# Changing a nanobody against a polymerase beta nucleotidyltransferase domain protein

The target is the polymerase beta nucleotidyltransferase domain-containing protein from Candidatus Methanofastidiosa.

Target sequence: MSDPLIDKFQKEAVPIIIKEFKPNRLILFGSRIKGNVRADSDIDVILISPFFENIKSVNRMSIFLKKVPFKKHIDYLCYTNEEFNIIQEESGIIQSALKNSLDVEV

Starting nanobody, numbered sequentially from its first residue: QVQLVESGGGLVQAEGSLRLSCLVSGDIFDPYVLGWYRQAPGKQREFVARIYSDGDTRYADSVRGRFTISKDNSKKTLYLQMGSLQPEDTAVYYCRLYFYRTYWGQGTQVTVSS

Co-folded model of the target and the binder:
């Protein structure tokens, strides 16, 4: 029915993400969303939030990891709305990810 | 076992006002996010407004200054006060709740005549 790691992420990480970043969008993608799941597969995450507007992109992952403790491996892509509007038009990798993604409506 | 029931929709003249209500039933006392979305005929459902558990609010640009979201935790009710209504606001309005997962109401129709 549901993926146990996705369920754990939604119960443990998403409430913290909402509190700390108040995101406009939180998008899960990658093999776990496509259904080709191994037990050791990571969760791939796109986080879109105005929180990052004055934060250089190189610093965003460390800020996220300090604020959101989660025991499993999570791959993060952190954007502002303006940045994401641009990259979803310009990046084939992002476009491919979005074809089979889960938008967590936060 | 969570249900969201919207009410307060109807037909209203342009520049008029409506207040939508959403009653939350079930064992949820302080959801992380409550919100309103809307869907006009032939269009995708779009964000309107949300309120977080700490009381912070966010609005779509198209409704900012005209709509006000609020909640009453004692009545388990979410509100949307809609003012300066225009025909473009015509849509089915959906109540939405996030508490570990997303819950949706069945919607209430708002029709704004010119």

Every structure and every verdict on binding below comes from computation, a predicted interface score rather than a measurement.

## Y32Q and D54I

Tyr32 sits in CDR1 and Asp54 in CDR2 of the starting nanobody, which is the first baseline. Sort the pair Y32Q and D54I into one of three bins: predicted stronger binder, weaker binder, or no change.

Result: Weaker binder, by prediction, so the baseline stays. In the baseline, Tyr32 rests against the target's Pro15 and Asp54 forms a salt bridge with the target's Lys22. With Gln32 and Ile54, the model no longer places the complex with confidence. Isoleucine has no charge to offer Lys22, which may contribute, but the two mutations are not separated here.

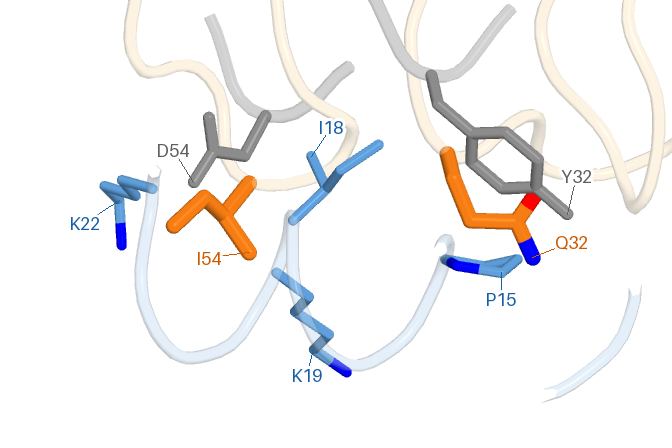
Close-up of Y32Q and D54I, old side chains gray and new ones orange, with target residues Pro15, Ile18, Lys19 and Lys22 in blue. The close-ups each come from a single predicted structure, whose polar contacts are dashed; the discussion ignores those that don't recur across predictions.

## Y98G

Tyr98 is in CDR3. Is predicted binding to the target worse or better with Y98G?

Result: Worse, as modelled, and the baseline is kept. Tyr98 lies against the target's Val14 and Ile18, on a helix, and Val104, in the tail of the chain. Gly98 leaves no reliable placement of the complex. The likely reason is size: glycine has no side chain with which to cover those three residues.

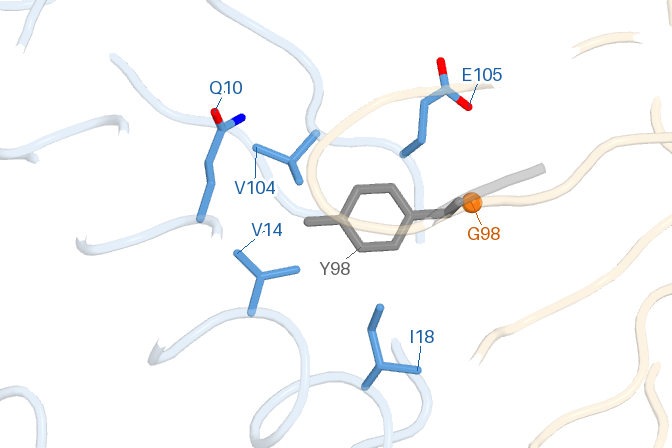
Close-up of Y98G with target residues Gln10, Val14, Ile18, Val104 and Glu105.

## Y98T and Y100L

Both tyrosines belong to CDR3. Comment on whether Y98T and Y100L together favour or disfavour predicted binding to the target.

Result: The pair disfavours it, and the baseline does not move. Tyr98 covers the target's Val14, Ile18 and Val104, while Tyr100 touches the target's Lys11 and Pro15. With Thr98 and Leu100, the predicted complex becomes uncertain. Both mutations remove an aromatic ring, a plausible cause, though the result cannot be assigned to either one.

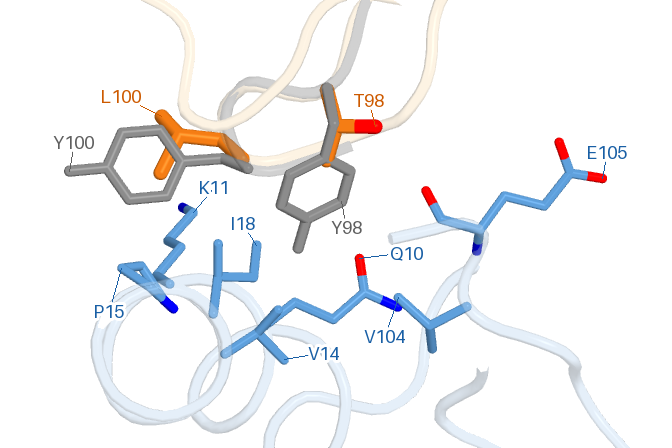
Y98T and Y100L laid onto the earlier design's pose, with target residues Gln10, Lys11, Val14, Pro15, Ile18, Val104 and Glu105.

## V33L and Y52S

Val33 is in CDR1 and Tyr52 in CDR2. Sort V33L with Y52S: predicted stronger binder, weaker binder, or no change?

Result: Weaker binder, by prediction; the baseline stands. Val33 contacts the target's Ile18, and Tyr52 contacts both Ile18 and Lys22 of the target. With Leu33 and Ser52, neither set of contacts can be relied on. Serine is much smaller than tyrosine and probably covers less of the target, but V33L may also play a part.

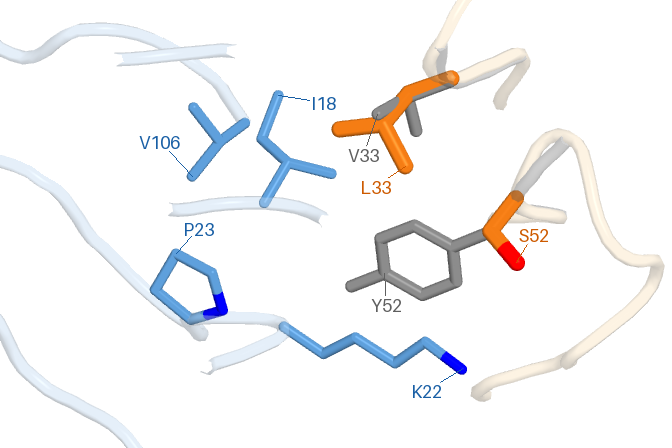
V33L and Y52S laid onto the earlier design's pose, with target residues Ile18, Lys22, Pro23 and Val106.

## D54Y

This design changes Asp54 in CDR2 and nothing else. Is predicted binding worse or better with D54Y?

Result: Worse, according to the model, so the baseline is unchanged. Asp54 makes a salt bridge with the target's Lys22. Tyr54 gives no dependable pose in which to look for a replacement contact. Tyrosine lacks aspartate's negative charge, and losing that attraction to a lysine is the simplest explanation.

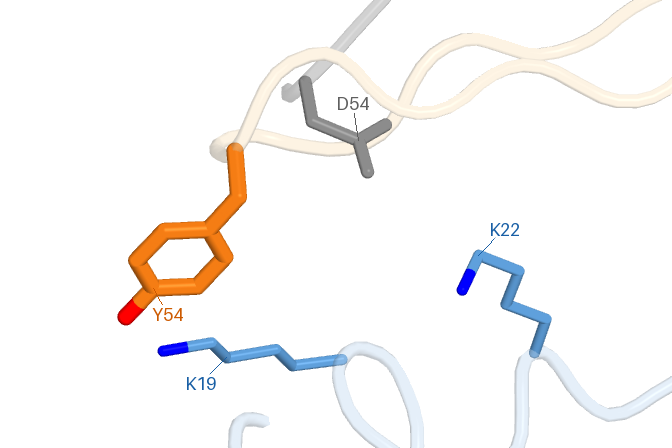
Close-up of D54Y with target residues Lys19 and Lys22.

## Y32H and T102V

Tyr32 is in CDR1; Thr102 is in CDR3, close to the target's Glu105. Comment on whether Y32H and T102V together favour or disfavour predicted binding.

Result: The pair favours it, and this design becomes the new baseline. His32 still rests on the target's Pro15, as Tyr32 did. Val102 now lies firmly against Glu105, where Thr102 made only slight contact. Histidine keeps an aromatic ring for the proline, which may explain why that contact survives. How much each mutation contributes is unknown.

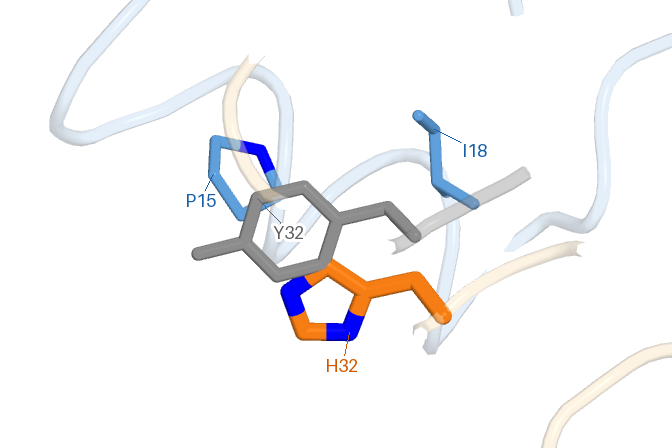
Close-up of Y32H with target residues Pro15 and Ile18.

## R58P

Arg58 is in CDR2. Sort R58P into one of three bins: predicted stronger binder, weaker binder, or no change.

Result: Weaker binder, by prediction, and the baseline carries on. The side chain of Arg58 makes a hydrogen bond to the backbone of the target's Lys22. With Pro58, the complex is no longer modelled with confidence. Proline's side chain cannot form a hydrogen bond, so the loss of that link is a reasonable inference.

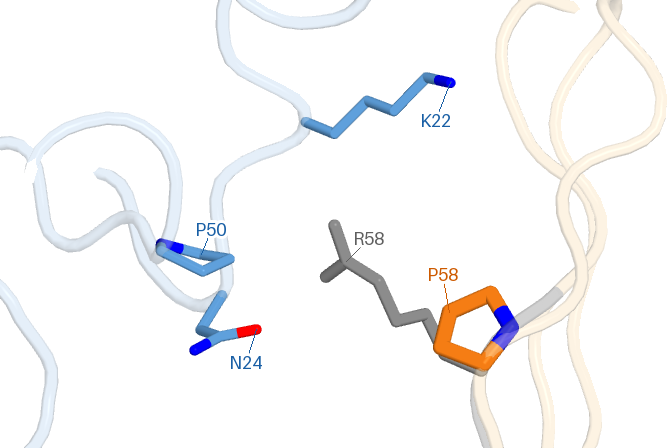
Close-up of R58P with target residues Lys22, Asn24 and Pro50.

## R50V and Y52R

Both positions are in CDR2. Is predicted binding to the target worse or better with R50V and Y52R?

Result: Much worse in the prediction; the baseline remains. Arg50 has only marginal contact with the target's Pro23 and Asn24 in this baseline, whereas Tyr52 lies against the target's Ile18 and Lys22. The model finds no trustworthy arrangement with Val50 and Arg52. Losing the ring at 52 may matter most, since Arg50 has less contact to lose, but the pair leaves this untested.

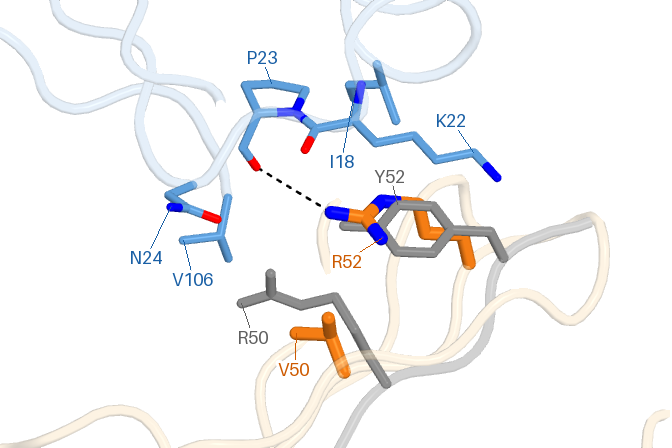
Close-up of R50V and Y52R with target residues Ile18, Lys22, Pro23, Asn24 and Val106.

## Y52K

Here Tyr52 in CDR2 changes alone. Comment on whether Y52K favours or disfavours predicted binding to the target.

Result: It strongly disfavours binding, as computed, and the baseline is retained. Tyr52 spans the target's Ile18 and Lys22. Lys52 yields no pose worth reading for contacts. Lysine is long but has no aromatic ring, which suggests that length alone does not replace tyrosine here.

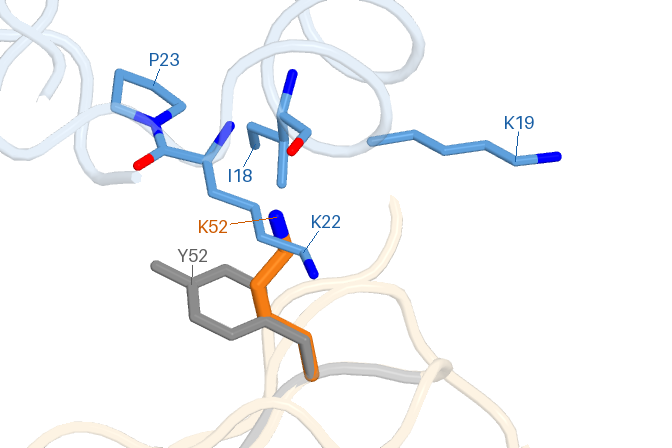
Y52K laid onto the earlier design's pose, with target residues Ile18, Lys19, Lys22 and Pro23.

## Y100D

Tyr100, in CDR3, touches the target's Pro15 in the current baseline. Sort Y100D: predicted stronger binder, weaker binder, or no change?

Result: Stronger binder, by a large predicted margin, and the new baseline. Asp100 gives up Pro15 and sits against the target's Lys11 instead. Elsewhere, His32 and Val33 now meet the target's Ile18, and the side chain of Arg96 hydrogen-bonds to the backbone of the target's Glu105. Asp56 no longer rests against Lys22. A negative aspartate beside a positive lysine is a favourable match and may account for part of the gain.

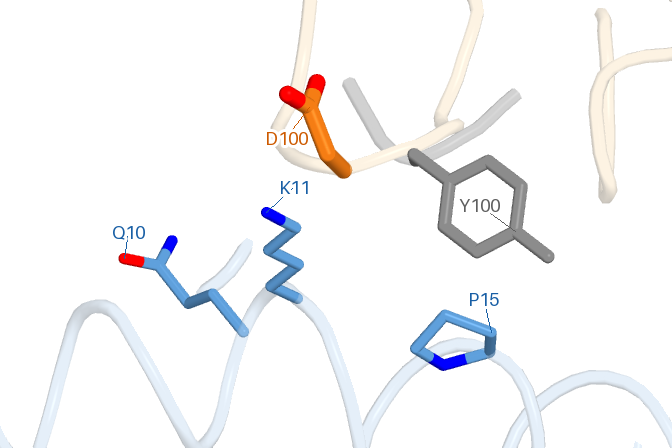
Close-up of Y100D with target residues Gln10, Lys11 and Pro15.

## Y52T

Tyr52 in CDR2 is again the only change, now in the Asp100 baseline. Is predicted binding worse or better with Y52T?

Result: Much worse, by prediction, so the baseline holds. Tyr52 still covers the target's Ile18 and Lys22 before the mutation. Thr52 leaves the predicted complex poorly defined. Threonine is smaller and has no ring, so it probably cannot cover both residues.

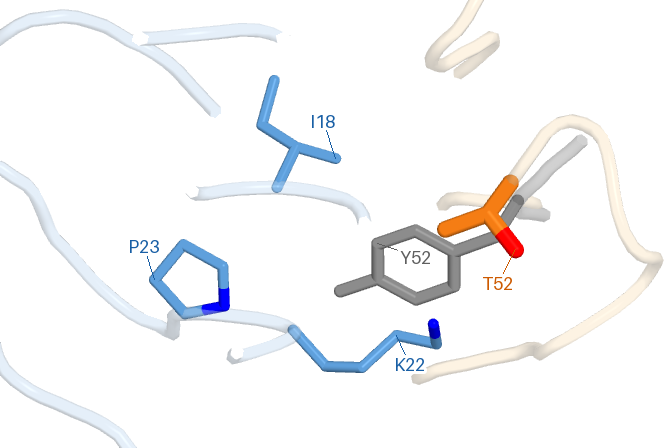
Close-up of Y52T with target residues Ile18, Lys22 and Pro23.

## Y98K

In this baseline, the side chain of Tyr98 in CDR3 hydrogen-bonds to the backbone of the target's Gln10 and lies against Val14, Ile18, Val104 and Val106. Comment on whether Y98K favours or disfavours predicted binding.

Result: It does neither; the computed outcome is about the same, and the baseline stays. Lys98 keeps Ile18 and adds the target's Glu105, but loses the other contacts. Arg96 gains a salt bridge with Glu105 while losing its backbone hydrogen bond there, and Trp104 loses its hydrogen bond to Glu105. Lysine's positive charge near Glu105 may offset the loss of the ring.

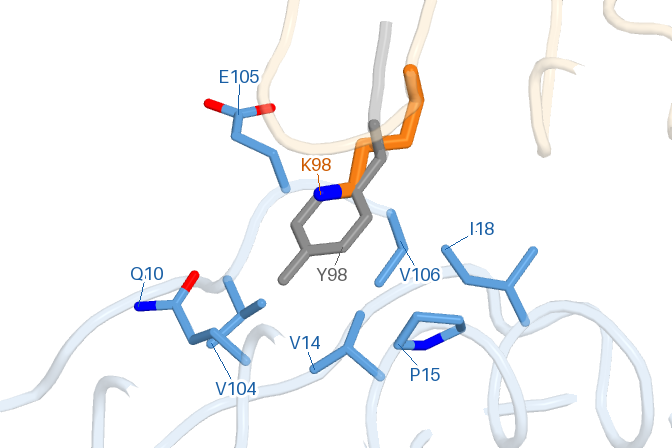
Close-up of Y98K with target residues Gln10, Val14, Pro15, Ile18, Val104, Glu105 and Val106.

## F29S and V102T

Phe29 is in CDR1 with no steady contact to the target; Val102 is in CDR3 against the target's Glu105. Sort F29S with V102T: predicted stronger binder, weaker binder, or no change?

Result: Stronger binder, by prediction, and the baseline moves to this design. Thr102 stays against Glu105, and its side chain adds hydrogen bonds to the backbone of the target's Val104 and Glu105. Threonine's hydroxyl makes this possible where valine cannot. Ser29 has no steady target contact either, so the contacts do not show what it contributes, and the gain remains shared.

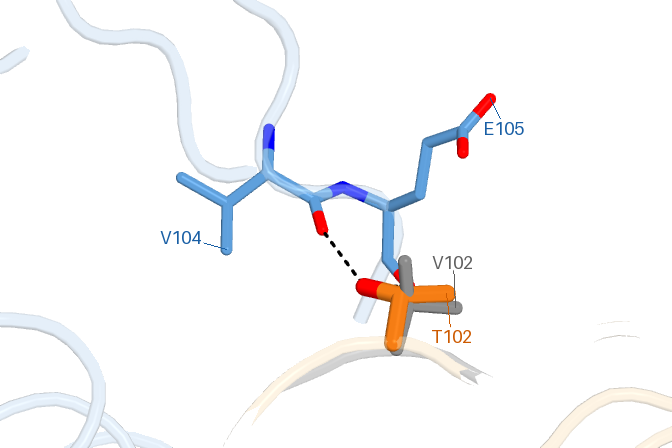
Close-up of V102T with target residues Val104 and Glu105.

## Y52T, with Ser29 and Thr102 in place

The same mutation in CDR2 now meets a different baseline. Is predicted binding to the target worse or better with Y52T?

Result: Much worse in the model, and the baseline is kept. This time the pose can be read. Thr52 still touches the target's Lys22 but loses Ile18. His32 also loses Ile18, Asp56 loses its salt bridge with Lys22, and Tyr98 loses Val106. Arg58 gains contact and a hydrogen bond with the target's Asn24, apparently too little to compensate. Threonine's smaller size fits the loss of Ile18.

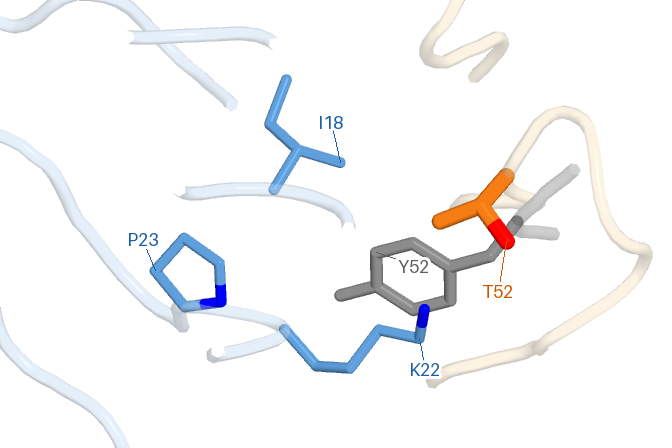
Close-up of Y52T, in the later baseline, with target residues Ile18, Lys22 and Pro23.

## R101P

Arg101 is in CDR3 and has no steady contact with the target. Comment on whether R101P favours or disfavours predicted binding.

Result: It strongly disfavours binding, by prediction; the baseline is unaltered. Pro101 leaves the complex without a reliable pose, and the contacts do not explain why, because Arg101 has none to lose. Proline restricts the backbone, so a disturbed CDR3 shape is possible.

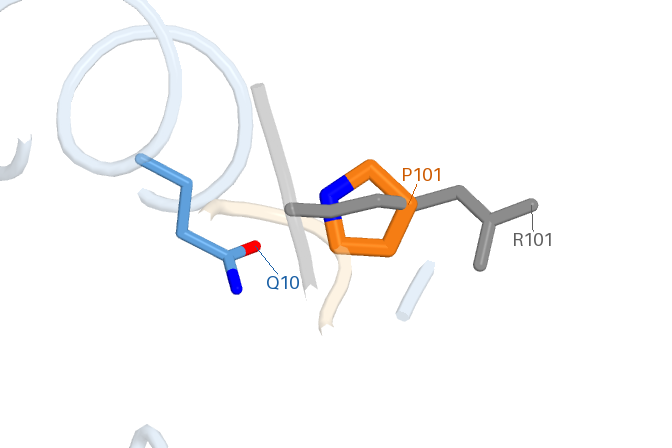
R101P laid onto the earlier design's pose, with target residue Gln10.

## H32Y and R58K

His32 in CDR1 lies against the target's Pro15 and Ile18; Arg58 in CDR2 has only light contact with the target's Lys22. Sort H32Y with R58K: predicted stronger binder, weaker binder, or no change?

Result: Weaker binder, by a large predicted margin, so the baseline persists. With Tyr32 and Lys58, the modelled interface is too uncertain to interpret. Both replacements preserve the broad character of the side chain, aromatic at 32 and positive at 58, so the contacts offer no clear reason. Neither mutation can be singled out.

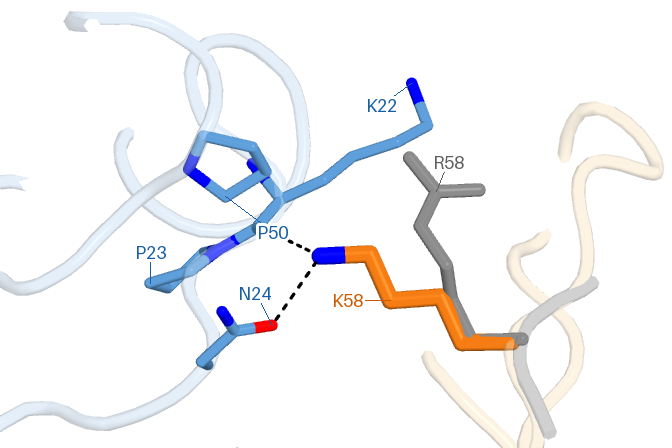
Close-up of R58K with target residues Lys22, Pro23, Asn24 and Pro50.

## Y98S

Tyr98 in CDR3 changes alone. Is predicted binding worse or better with Y98S?

Result: Much worse, as computed, and the baseline stays put. Tyr98 hydrogen-bonds to the backbone of the target's Gln10 and covers Val14, Ile18, Val104 and Val106. Ser98 brings no confident complex. Serine can form hydrogen bonds but is small, so lost coverage of these mostly hydrophobic residues is the likelier problem.

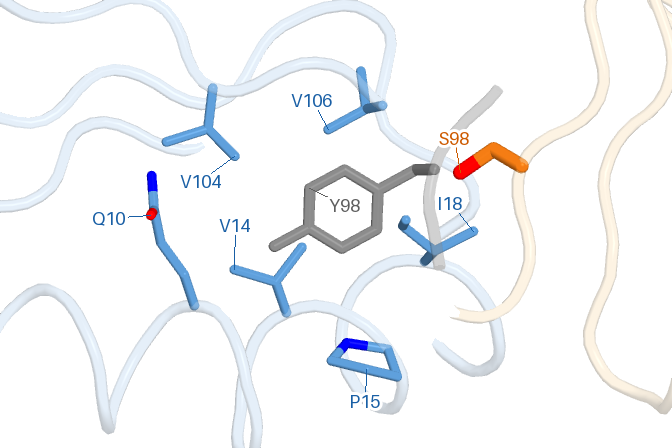
Close-up of Y98S with target residues Gln10, Val14, Pro15, Ile18, Val104 and Val106.

## D54E and Y98M

Asp54 in CDR2 holds its salt bridge with the target's Lys22, and Tyr98 in CDR3 keeps the contacts just described. Comment on whether D54E and Y98M together favour or disfavour predicted binding.

Result: The pair strongly disfavours it in the prediction, leaving the baseline in place. Glu54 and Met98 give no dependable pose. Glutamate keeps the negative charge, while methionine loses tyrosine's ring and hydroxyl, so Met98 may be the greater cost. The combination cannot prove it.

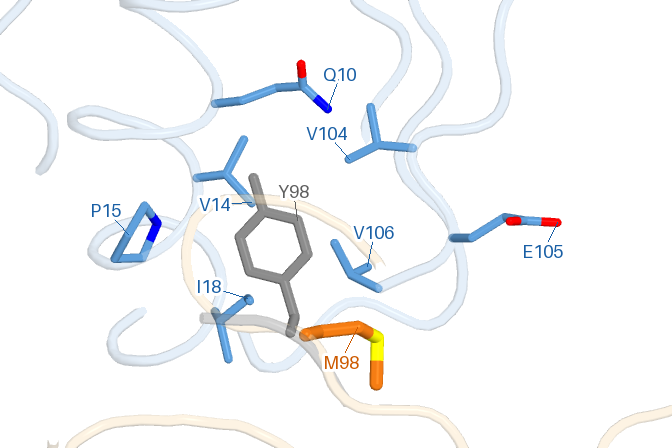
D54E and Y98M laid onto the earlier design's pose, with target residues Gln10, Val14, Pro15, Ile18, Val104, Glu105 and Val106.

## R96Y

Arg96 is in CDR3. Its side chain hydrogen-bonds to the backbone of the target's Glu105 and Val106 and lies against Glu105. Sort R96Y: predicted stronger binder, weaker binder, or no change?

Result: Stronger binder, by prediction, and the new baseline. Tyr96 keeps the hydrogen bond to the backbone of Val106 and now rests against that residue. Val33 also reaches Val106, Tyr37 meets Glu105, and Arg50 hydrogen-bonds to the backbone of Val106. In exchange, Thr102 loses its bond to the backbone of Val104, and Trp104 loses its bond to Glu105. Tyrosine's ring probably suits the hydrophobic Val106 better than a charged arginine does.

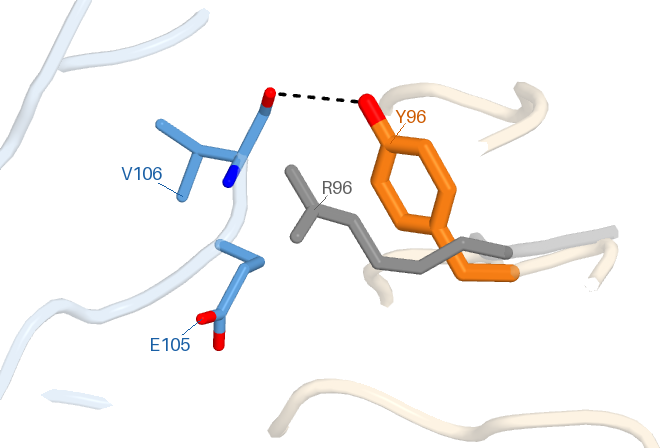
Close-up of R96Y with target residues Glu105 and Val106.

## The overall best design

The R96Y design is the overall best, and its predicted binding is far better than the starting nanobody's. It differs from the start by F29S, Y32H, R96Y and Y100D; position 102 is threonine again.

Final sequence: QVQLVESGGGLVQAEGSLRLSCLVSGDISDPHVLGWYRQAPGKQREFVARIYSDGDTRYADSVRGRFTISKDNSKKTLYLQMGSLQPEDTAVYYCYLYFDRTYWGQGTQVTVSS

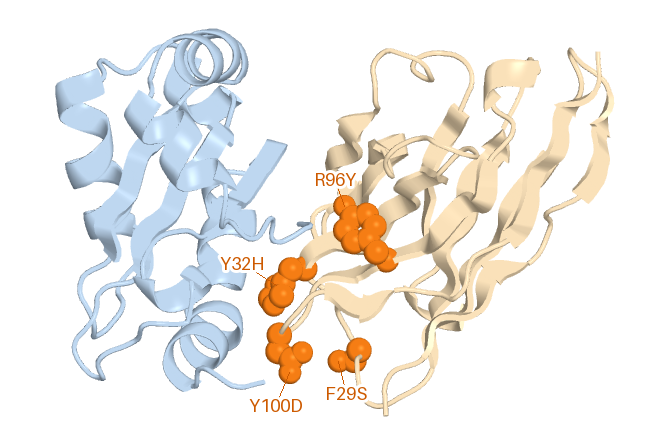
The whole final complex, target pale blue and binder pale orange, with the side chains that differ from the start as orange spheres.

## What does this target want from a binder?

The predictions favour a binder that covers the helix residues Val14, Pro15 and Ile18, answers the charges of Lys11 and Lys22, and holds the tail from Val104 to Val106.

Position 52 gives the firmest lesson: keep tyrosine. Lysine and threonine each fail alone in the predictions, and serine and arginine fail in pairs. Position 98 wants a large side chain. Tyrosine serves well and lysine is about equal, while glycine and serine are predicted to be worse; threonine and methionine also do poorly, but only alongside other mutations.

Near the lysines, negative side chains look best. Asp100 beside Lys11 brings a large predicted gain on its own. Asp54 pairs with Lys22, and tyrosine there is worse; whether glutamate could serve is unresolved. At the tail, Tyr96 is favoured over arginine.

Some advice stays tentative. Histidine looks preferable to tyrosine at 32, but it is never tested alone. Threonine and valine at 102 both appear in improved pairs, so neither is clearly superior. Leu33 and Val50 are tried only in losing pairs, which is reason for caution rather than a verdict.

What should be avoided? Chiefly, small side chains at 52 and 98, loss of the negative charge at 54, and proline at 58 or 101. Position 101 is a reminder that a residue without steady target contact can still matter to the prediction.